Researcher: How does a nanobody grip a largely helical surface where aromatic and aliphatic side chains lie among charged ones? That is the problem at this site on a diguanylate cyclase from Desulfobacter hydrogenophilus.

The target sequence is: MAAGYLPVTLFRHETAGYALHFLNLTKRYGEKVCVLMLDIDKFKDVNDTFGHDCGDAVLTQLCSLVSKKLRRVDVFGRWGGEEFIVICPGTSLENGVKVAESLRSKVEAHSFTPVPQVTVSLGVSAFHKNDHAYCDALKRADVALYESKRTGRNRVSSRCDEKKIN

The starting nanobody is: QVQLVESGGGLVQAGGSLRLSCTASGYTFGITLMAWYRQAPGKERELVAAILGDVYTIYADSVKGRFTISRDNTKNTVSLQMDSLKPEDTAVYYCNAERLNTRSLTITIFWGQGTQVTVSS

Here is the predicted structure of the unmutated complex.
């Protein structure tokens, strides 16, 4: 349960609550809010090779790096064991991709003691006035995150607000 | 059960200033958003300013640069500093609060009774 000790992140329910508020602000006032879903690449391999204490250290260092790059208004929450959400109010999808790329690059360049290198994959979406629930934007970010992982990891992908087609 | 009490409304000449205040009382745990709305005669109620937590603020375009929302979470008080007032700002101003229940992921909305602001030319 080392994940529960990450001091700079919100728990899932708190993050979901902020997502709900931001969806409402988008629907009522057209507020631009982007959502980033971030996952640590090959985190099982880190744990298997270096042990869970080192995996926990990677999580702690990652949270410190991300928090330092975010604004006070941004929401940073833990969504799963190695999966995180960032919500950036006042931020377009295009600018959200720039934020995500900045985070990806910062993580890639960091030396995670004792792990020599850790990378992250990110998926980016935005709330849309046609969304039915707060999780719709999160689902789009998750689809984009999957695309980042499928196409080689250590990268950012984004998904438009409107689902298209079959 | 949350009660919102507004104060600070009144009559002021154009170019003047007023400071509205609103205090939430009762079961205030979980109030995450506070806001000011206004309604002029014959018009729909519109957002003036909102503050989420004590950091993220939103303003209507018509008031940007003239109005400032602030919040004191220790007293559950939201304030609206209104500067450079115009006759067009004449309206009833309503305090609004939203309480988030993180376990049920529901939002409950509360309204004050309103306070009149009249800006004479």
């Amino acid at each position: 349960m080392a994940a529960g000790y990450l001091p700079v992140t919100l728990f899932r329910h708190e993050t979901a609550g902020y997502a709900l508020h931001f969806l409402n602000l988008t629907k009522r006032y057209g507020e631009k809010v982007c959502v980033l879903m971030l996952d640590i690449d090959k985190f099982k391999d880190v744990n298997d090779t270096f042990g869970h204490d080192c995996g926990d250290a990677v999580l702690t260092q990652l949270c410190s790096l991300v928090s330092k790059k975010l604004r006070r208004v941004d929401v940073f929450g833990r969504w799963g064991g190695e999966e995180f959400i960032v919500i950036c109010p006042g931020t377009s999808l295009e600018n959200g991709v720039k934020v995500a790329e900045s985070l990806r690059s910062k993580v890639e360049a960091h030396s995670f003691t004792p792990v020599p290198q850790v990378t992250v994959s990110l998926g980016v979406s935005a709330f849309h006035k046609n969304d039915h629930a707060y999780c719709d934007a999160l689902k789009r970010a998750d689809v984009a995150l999957y695309e980042s992982k499928r196409t080689g990891r250590n990268r950012v992908s984004s998904r438009c607000d409107e689902k298209k087609i079959n | 059960q949350v009660q919102l009490v507004e104060s600070g409304g009144g009559l002021v000449q154009a170019g003047g200033s007023l400071r509205l205040s609103c205090t939430a009382s009762g079961y205030t745990f979980g109030i995450t958003l506070m806001a000011w709305y206004r309604q002029a005669p014959g018009k729909e109620r519109e957002l003036v300013a909102a503050i989420l937590g004590d950091v993220y603020t939103i303003y209507a375009d018509s008031v940007k640069g003239r109005f400032t929302i602030s919040r004191d979470n220790t007293k559950n008080t939201v304030s609206l500093q209104m500067d450079s007032l115009k006759p067009e700002d004449t309206a009833v101003y309503y305090c609004n609060a939203e309480r988030l229940n993180t376990r049920s992921l529901t939002i409950t909305i509360f309204w004050g009774q309103g306070t009149q602001v009249t800006v004479s030319s």

Modeller: It has to cover the greasy patches while giving buried polar groups partners. All structures and outcomes here come from computation, with nothing measured experimentally. Numbering is sequential along each chain, without an antibody scheme. Each trial mutates the best design so far, the parent.

Researcher: The first trial is L52V/E98W/L100T. Binder Leu52 lies against target Tyr18, His21 and Phe22, Glu98 forms a salt bridge with target Arg28, and Leu100 covers target Gly17.

Modeller: This is expected to be a much weaker binder, with no reliable placement on the target. Trading a charge pair for a bulky ring is a plausible cause, though two leucines shrink as well.

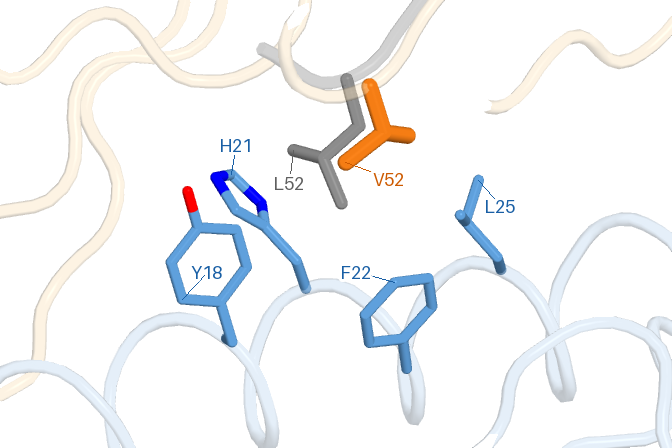
L52V near target Tyr18, His21 and Phe22, with the old side chain gray, the new one orange and target residues blue. Each close-up shows one of several predicted models, with close polar atoms joined by dashes; the description keeps to bonds found in a majority of the models.

Researcher: What about L52D/G53Y/D54A, in CDR2? Leu52 has those aromatic neighbours, Gly53 has no steady contact, and Asp54 grazes target Arg72.

Modeller: A stronger binder is expected, and it becomes the parent. Asp52 hydrogen-bonds to target His21, Tyr53 rests on target Tyr18, and Ala54 meets target Val73. Binder Leu33 gains target His21, Leu25 and Tyr29, although some contacts go, including binder Thr32's bond to the histidine. The loops probably settle differently, with no single mutation clearly responsible.

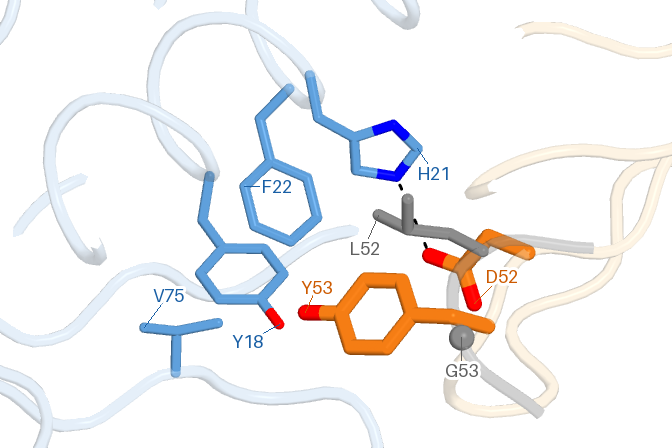
L52D/G53Y beside target Tyr18, His21 and Phe22.

Researcher: Next is Y53D/E98D/L105P. Tyr53 touches target Tyr18, Glu98 bonds to target Asn24 and Arg28, and Leu105 contacts target Ala16 and Tyr134.

Modeller: Expect a far weaker binder. No dependable complex emerges, but losing a ring and forcing proline into CDR3 could both disturb packing.

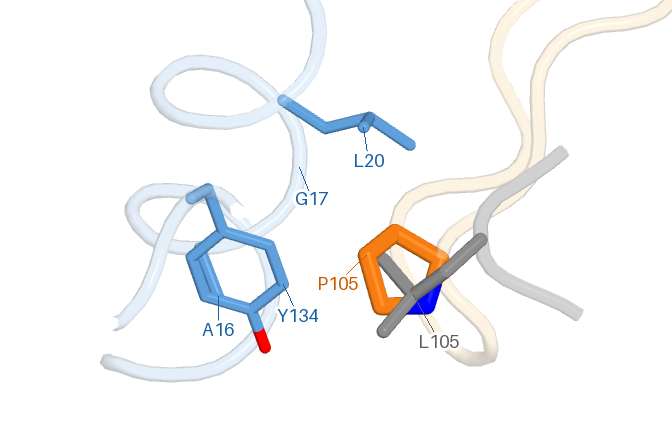
L105P with target Ala16, Leu20 and Tyr134.

Researcher: And T32N/L33K, in CDR1? Thr32 only brushes target His21, while Leu33 sits against target His21, Leu25 and Tyr29.

Modeller: That variant is expected to be a much weaker binder, and its position is uncertain. Lysine's charge may be costly in such a nonpolar spot.

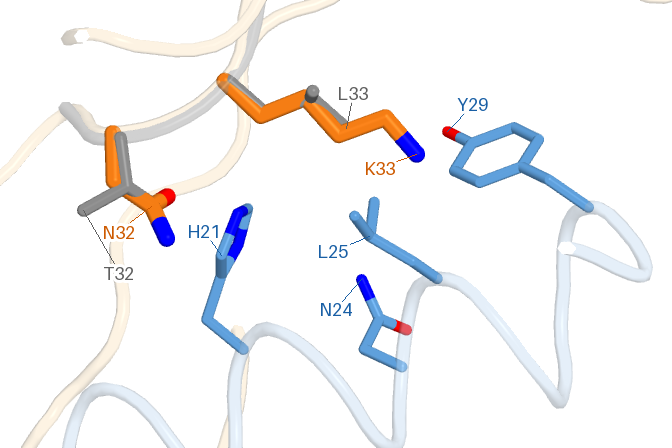
T32N/L33K laid onto the parent's pose, near target His21, Leu25 and Tyr29.

Researcher: D52Q/L100Q changes the aspartate bonded to target His21 and the CDR3 leucine over target Gly17. What follows?

Modeller: A far weaker binder is expected, with no trustworthy contacts to inspect. Glutamine may be too long for the histidine bond, or too polar for the helix surface that glycine leaves exposed.

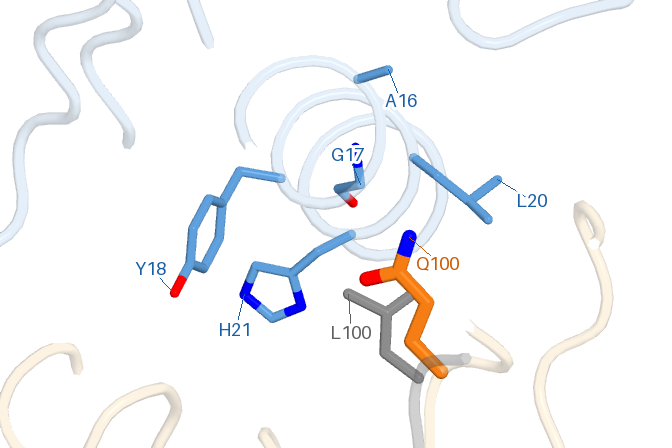
L100Q laid onto the parent's pose, near target Gly17, Leu20 and His21.

Researcher: How about I58K/L100F? Ile58 in CDR2 touches target Tyr29 and Glu31, and Leu100 still covers target Gly17.

Modeller: It is expected to be a much weaker binder, lacking a convincing placement. Phenylalanine may crowd the helix, and a nearby glutamate does not guarantee lysine a salt bridge.

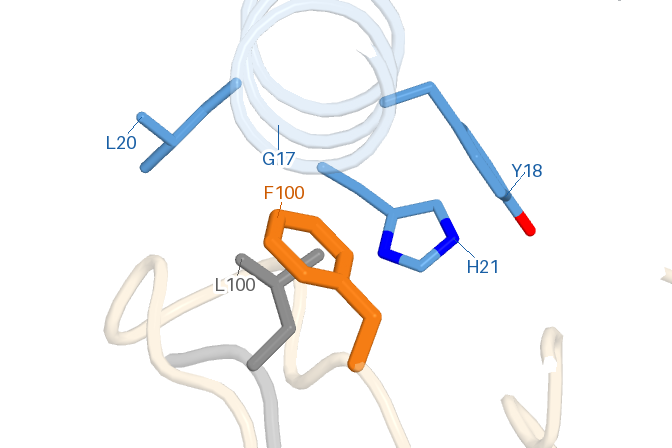
L100F beside target Gly17, Leu20 and His21.

Researcher: A54E/I58K pairs that lysine with a change to Ala54, which rests on target Val73.

Modeller: Again the expectation is a far weaker binder with no settled pose. The shared lysine is suspect, as it may sacrifice isoleucine's packing, but neither trial isolates it.

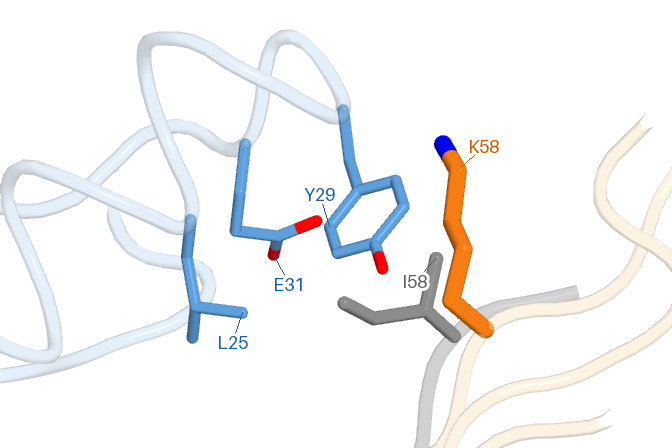
I58K with target Leu25, Tyr29 and Glu31.

Researcher: What of T102L/I109E, in CDR3? Thr102 lies on target Gly17, and Ile109 scarcely reaches target Arg28.

Modeller: This is expected to be a stronger binder, and both mutations carry forward. The Leu102 backbone hydrogen-bonds to target His13, while Glu109 forms a salt bridge with target Arg28. A second acid beside that arginine probably helps, though either mutation could contribute.

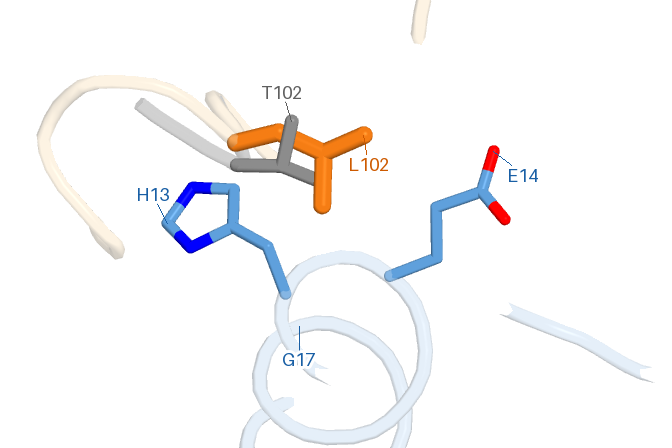
T102L near target His13, Glu14 and Gly17.

Researcher: Then D52L/Y53N, replacing the aspartate bonded to target His21 and the tyrosine against target Tyr18?

Modeller: A much weaker binder is expected. Leu52 contacts target His21 and Phe22, and Asn53 hydrogen-bonds to target Tyr18. Binder Thr32 regains its histidine bond, but binder Leu33 loses its packing. This resembles the starting arrangement, suggesting that Asp52 helps seat the loops.

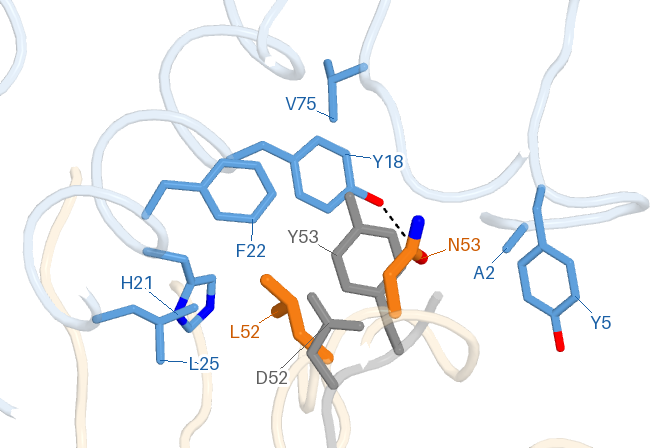
D52L/Y53N among target Tyr18, His21 and Phe22.

Researcher: Consider T32N/Y53I/E109D. Thr32 skims target His21, Tyr53 meets target Tyr18, and Glu109 pairs with target Arg28.

Modeller: It is expected to bind about as well, so the parent stays. Asn32 hydrogen-bonds to target His21, Ile53 has no steady contact, and Asp109 keeps the bridge. Gains and losses may cancel. Since Asn32 is tolerated here, L33K looks the likelier culprit in T32N/L33K.

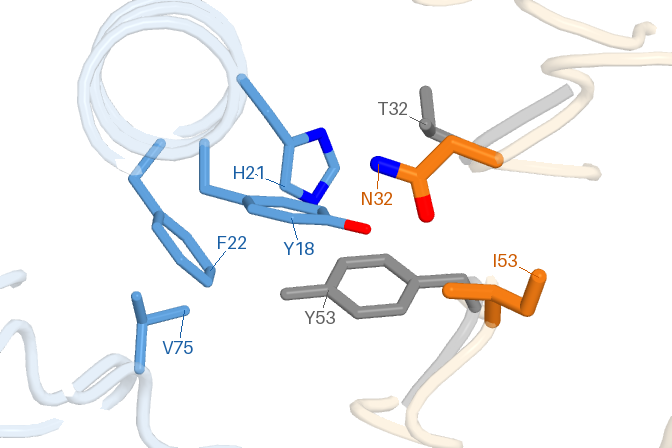
T32N/Y53I near target Tyr18, His21 and Phe22.

Researcher: What happens with L102N/I107A? Leu102 bonds through its backbone to target His13, and Ile107, also in CDR3, contacts target Leu20 and Asn24.

Modeller: The pair is expected to give a far weaker binder, with no reliable pose. Alanine probably leaves a gap against the helix, although asparagine may share the blame.

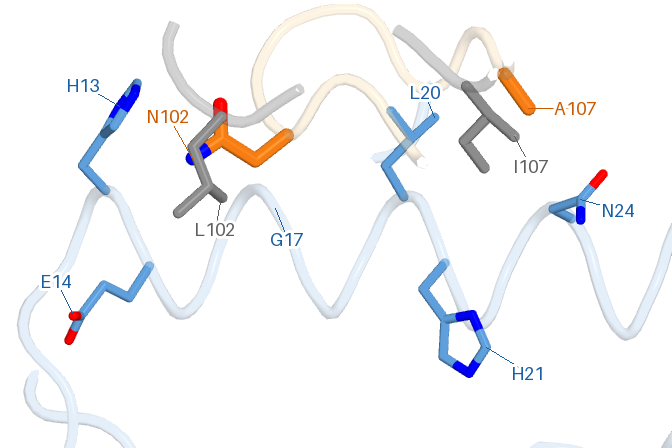
L102N/I107A laid onto the parent's pose, near target His13, Leu20 and Asn24.

Researcher: And Y53L/Y56L? Tyr53 touches target Tyr18. Tyr56, also in CDR2, nestles among target Leu25, Val73 and Pro89, hydrogen-bonding to target Glu31 and the Gly90 backbone.

Modeller: Expect a much weaker binder. Leu53 makes no steady contact, and Leu56 only skims the pocket. An aliphatic residue at 53 is tolerated in T32N/Y53I/E109D, so losing Tyr56's ring and hydroxyl probably matters more.

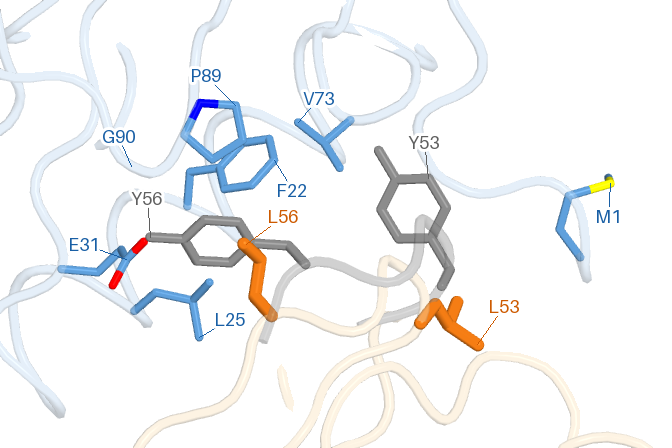
Y53L/Y56L with target Leu25, Glu31, Val73, Pro89 and Gly90.

Researcher: L33F/Y56H puts rings at two positions. Leu33 contacts target His21, Leu25 and Tyr29, and Tyr56 occupies that pocket.

Modeller: The result is expected to be a far weaker binder, and it cannot be placed with confidence. Histidine may fall short of tyrosine's hydrogen-bond partners, and phenylalanine may be too bulky.

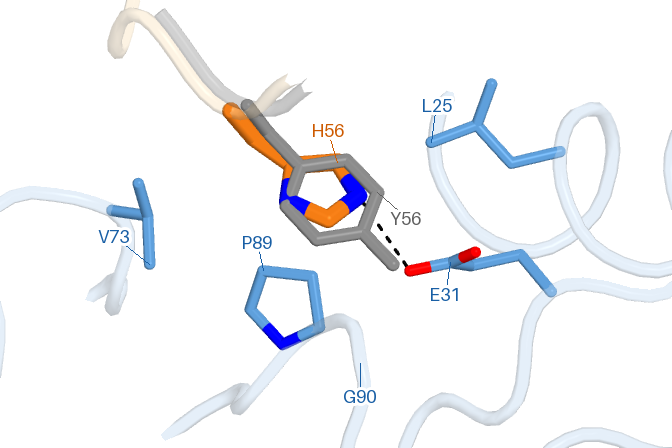
Y56H beside target Glu31, Val73, Pro89 and Gly90.

Researcher: How does T32I/V55G fare? Thr32 grazes target His21, and Val55 in CDR2 hardly reaches target Arg72 and Val73.

Modeller: It is expected to be a stronger binder and becomes the parent. Ile32 lies against target Tyr18 and His21, while Gly55 brushes target Val73. Binder Glu98 gains a hydrogen bond to target Tyr29, though binder Leu33 leaves target Leu25. Isoleucine plausibly covers the rings better, and glycine may relax its loop.

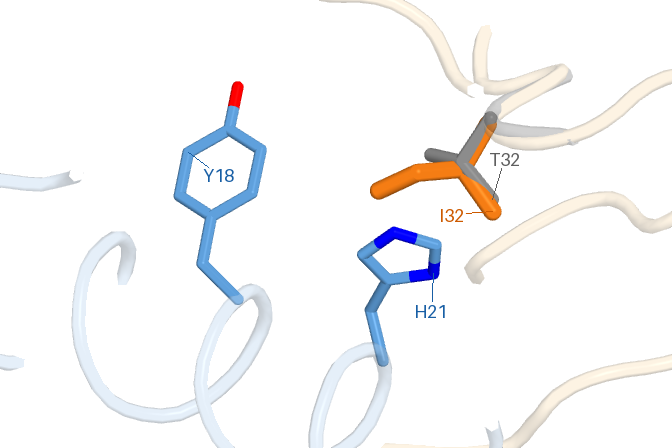
T32I with target Tyr18 and His21.

Researcher: Take Y56L/L100R/L102D. Tyr56 fills its pocket, Leu100 covers target Gly17, and Leu102 now contacts target Glu14 as well as His13.

Modeller: A much weaker binder is expected, with no credible pose. Each mutation could hurt: leucine lacks the hydroxyl, arginine brings charge against the helix, and aspartate may repel target Glu14.

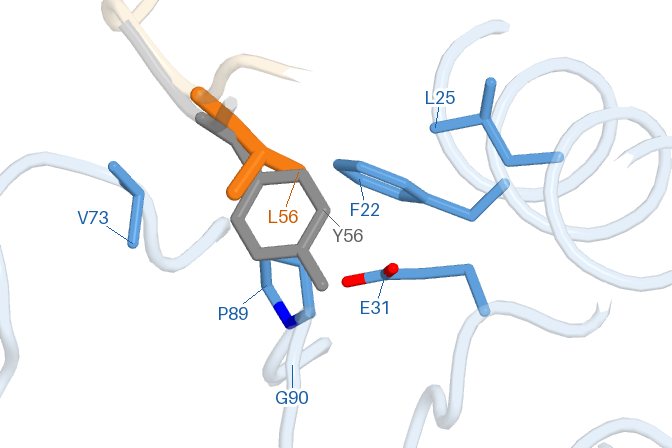
Y56L among target Leu25, Glu31, Val73 and Pro89.

Researcher: And A54D/E98D? Ala54 touches target Val73 and bonds through its backbone to target Arg72. Glu98 engages target Asn24, Arg28 and Tyr29.

Modeller: Predicted binding is about unchanged, and the parent stays. Asp54 hydrogen-bonds to target Tyr18, while Asp98 keeps target Asn24 and Arg28 but loses Tyr29. The shorter acid seems adequate, which points to Y53D or L105P in the earlier Y53D/E98D/L105P trial.

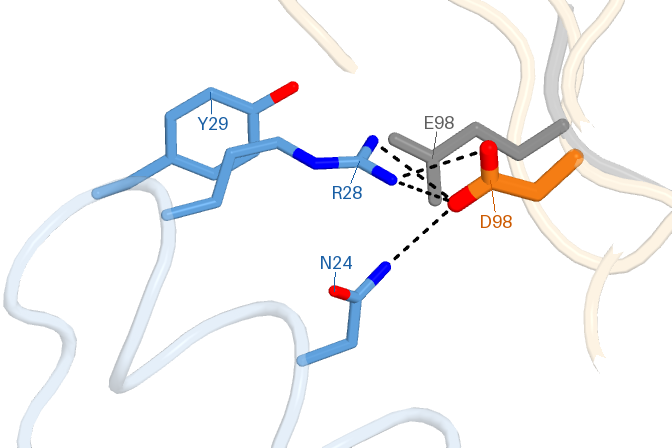
E98D near target Asn24, Arg28 and Tyr29.

Researcher: Which design is best overall?

Modeller: The one carrying T32I/L52D/G53Y/D54A/V55G/T102L/I109E. It is expected to be a much stronger binder than the start, and its interface is predicted with confidence.

Its sequence is: QVQLVESGGGLVQAGGSLRLSCTASGYTFGIILMAWYRQAPGKERELVAAIDYAGYTIYADSVKGRFTISRDNTKNTVSLQMDSLKPEDTAVYYCNAERLNLRSLTITEFWGQGTQVTVSS

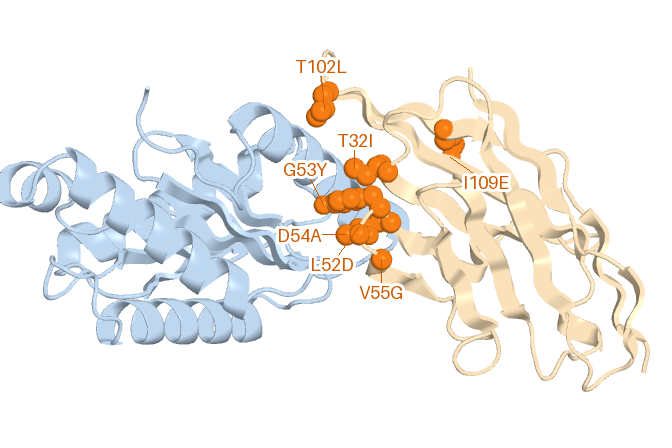
The final complex, with the target pale blue, the binder pale orange and side chains that differ from the start as orange spheres.

Researcher: So what does this target want from a binder?

Modeller: The mutations come in groups, so individual preferences are inferred. The predictions favor tyrosine at binder position 56, reaching target Glu31 and Gly90, aspartate at 52 for target His21, and acids of either length at 98 and 109 around target Arg28.

Around those polar anchors, they favor aliphatic side chains: binder Ile32, Leu33 and Ile58 against the target's rings, and binder Leu100, Leu102, Leu105 and Ile107 along its helix. Binder positions 53 and 54 allow some variation. The predictions argue against shortening Tyr56, or putting charge, bulky rings, proline or much smaller side chains at those aliphatic contacts.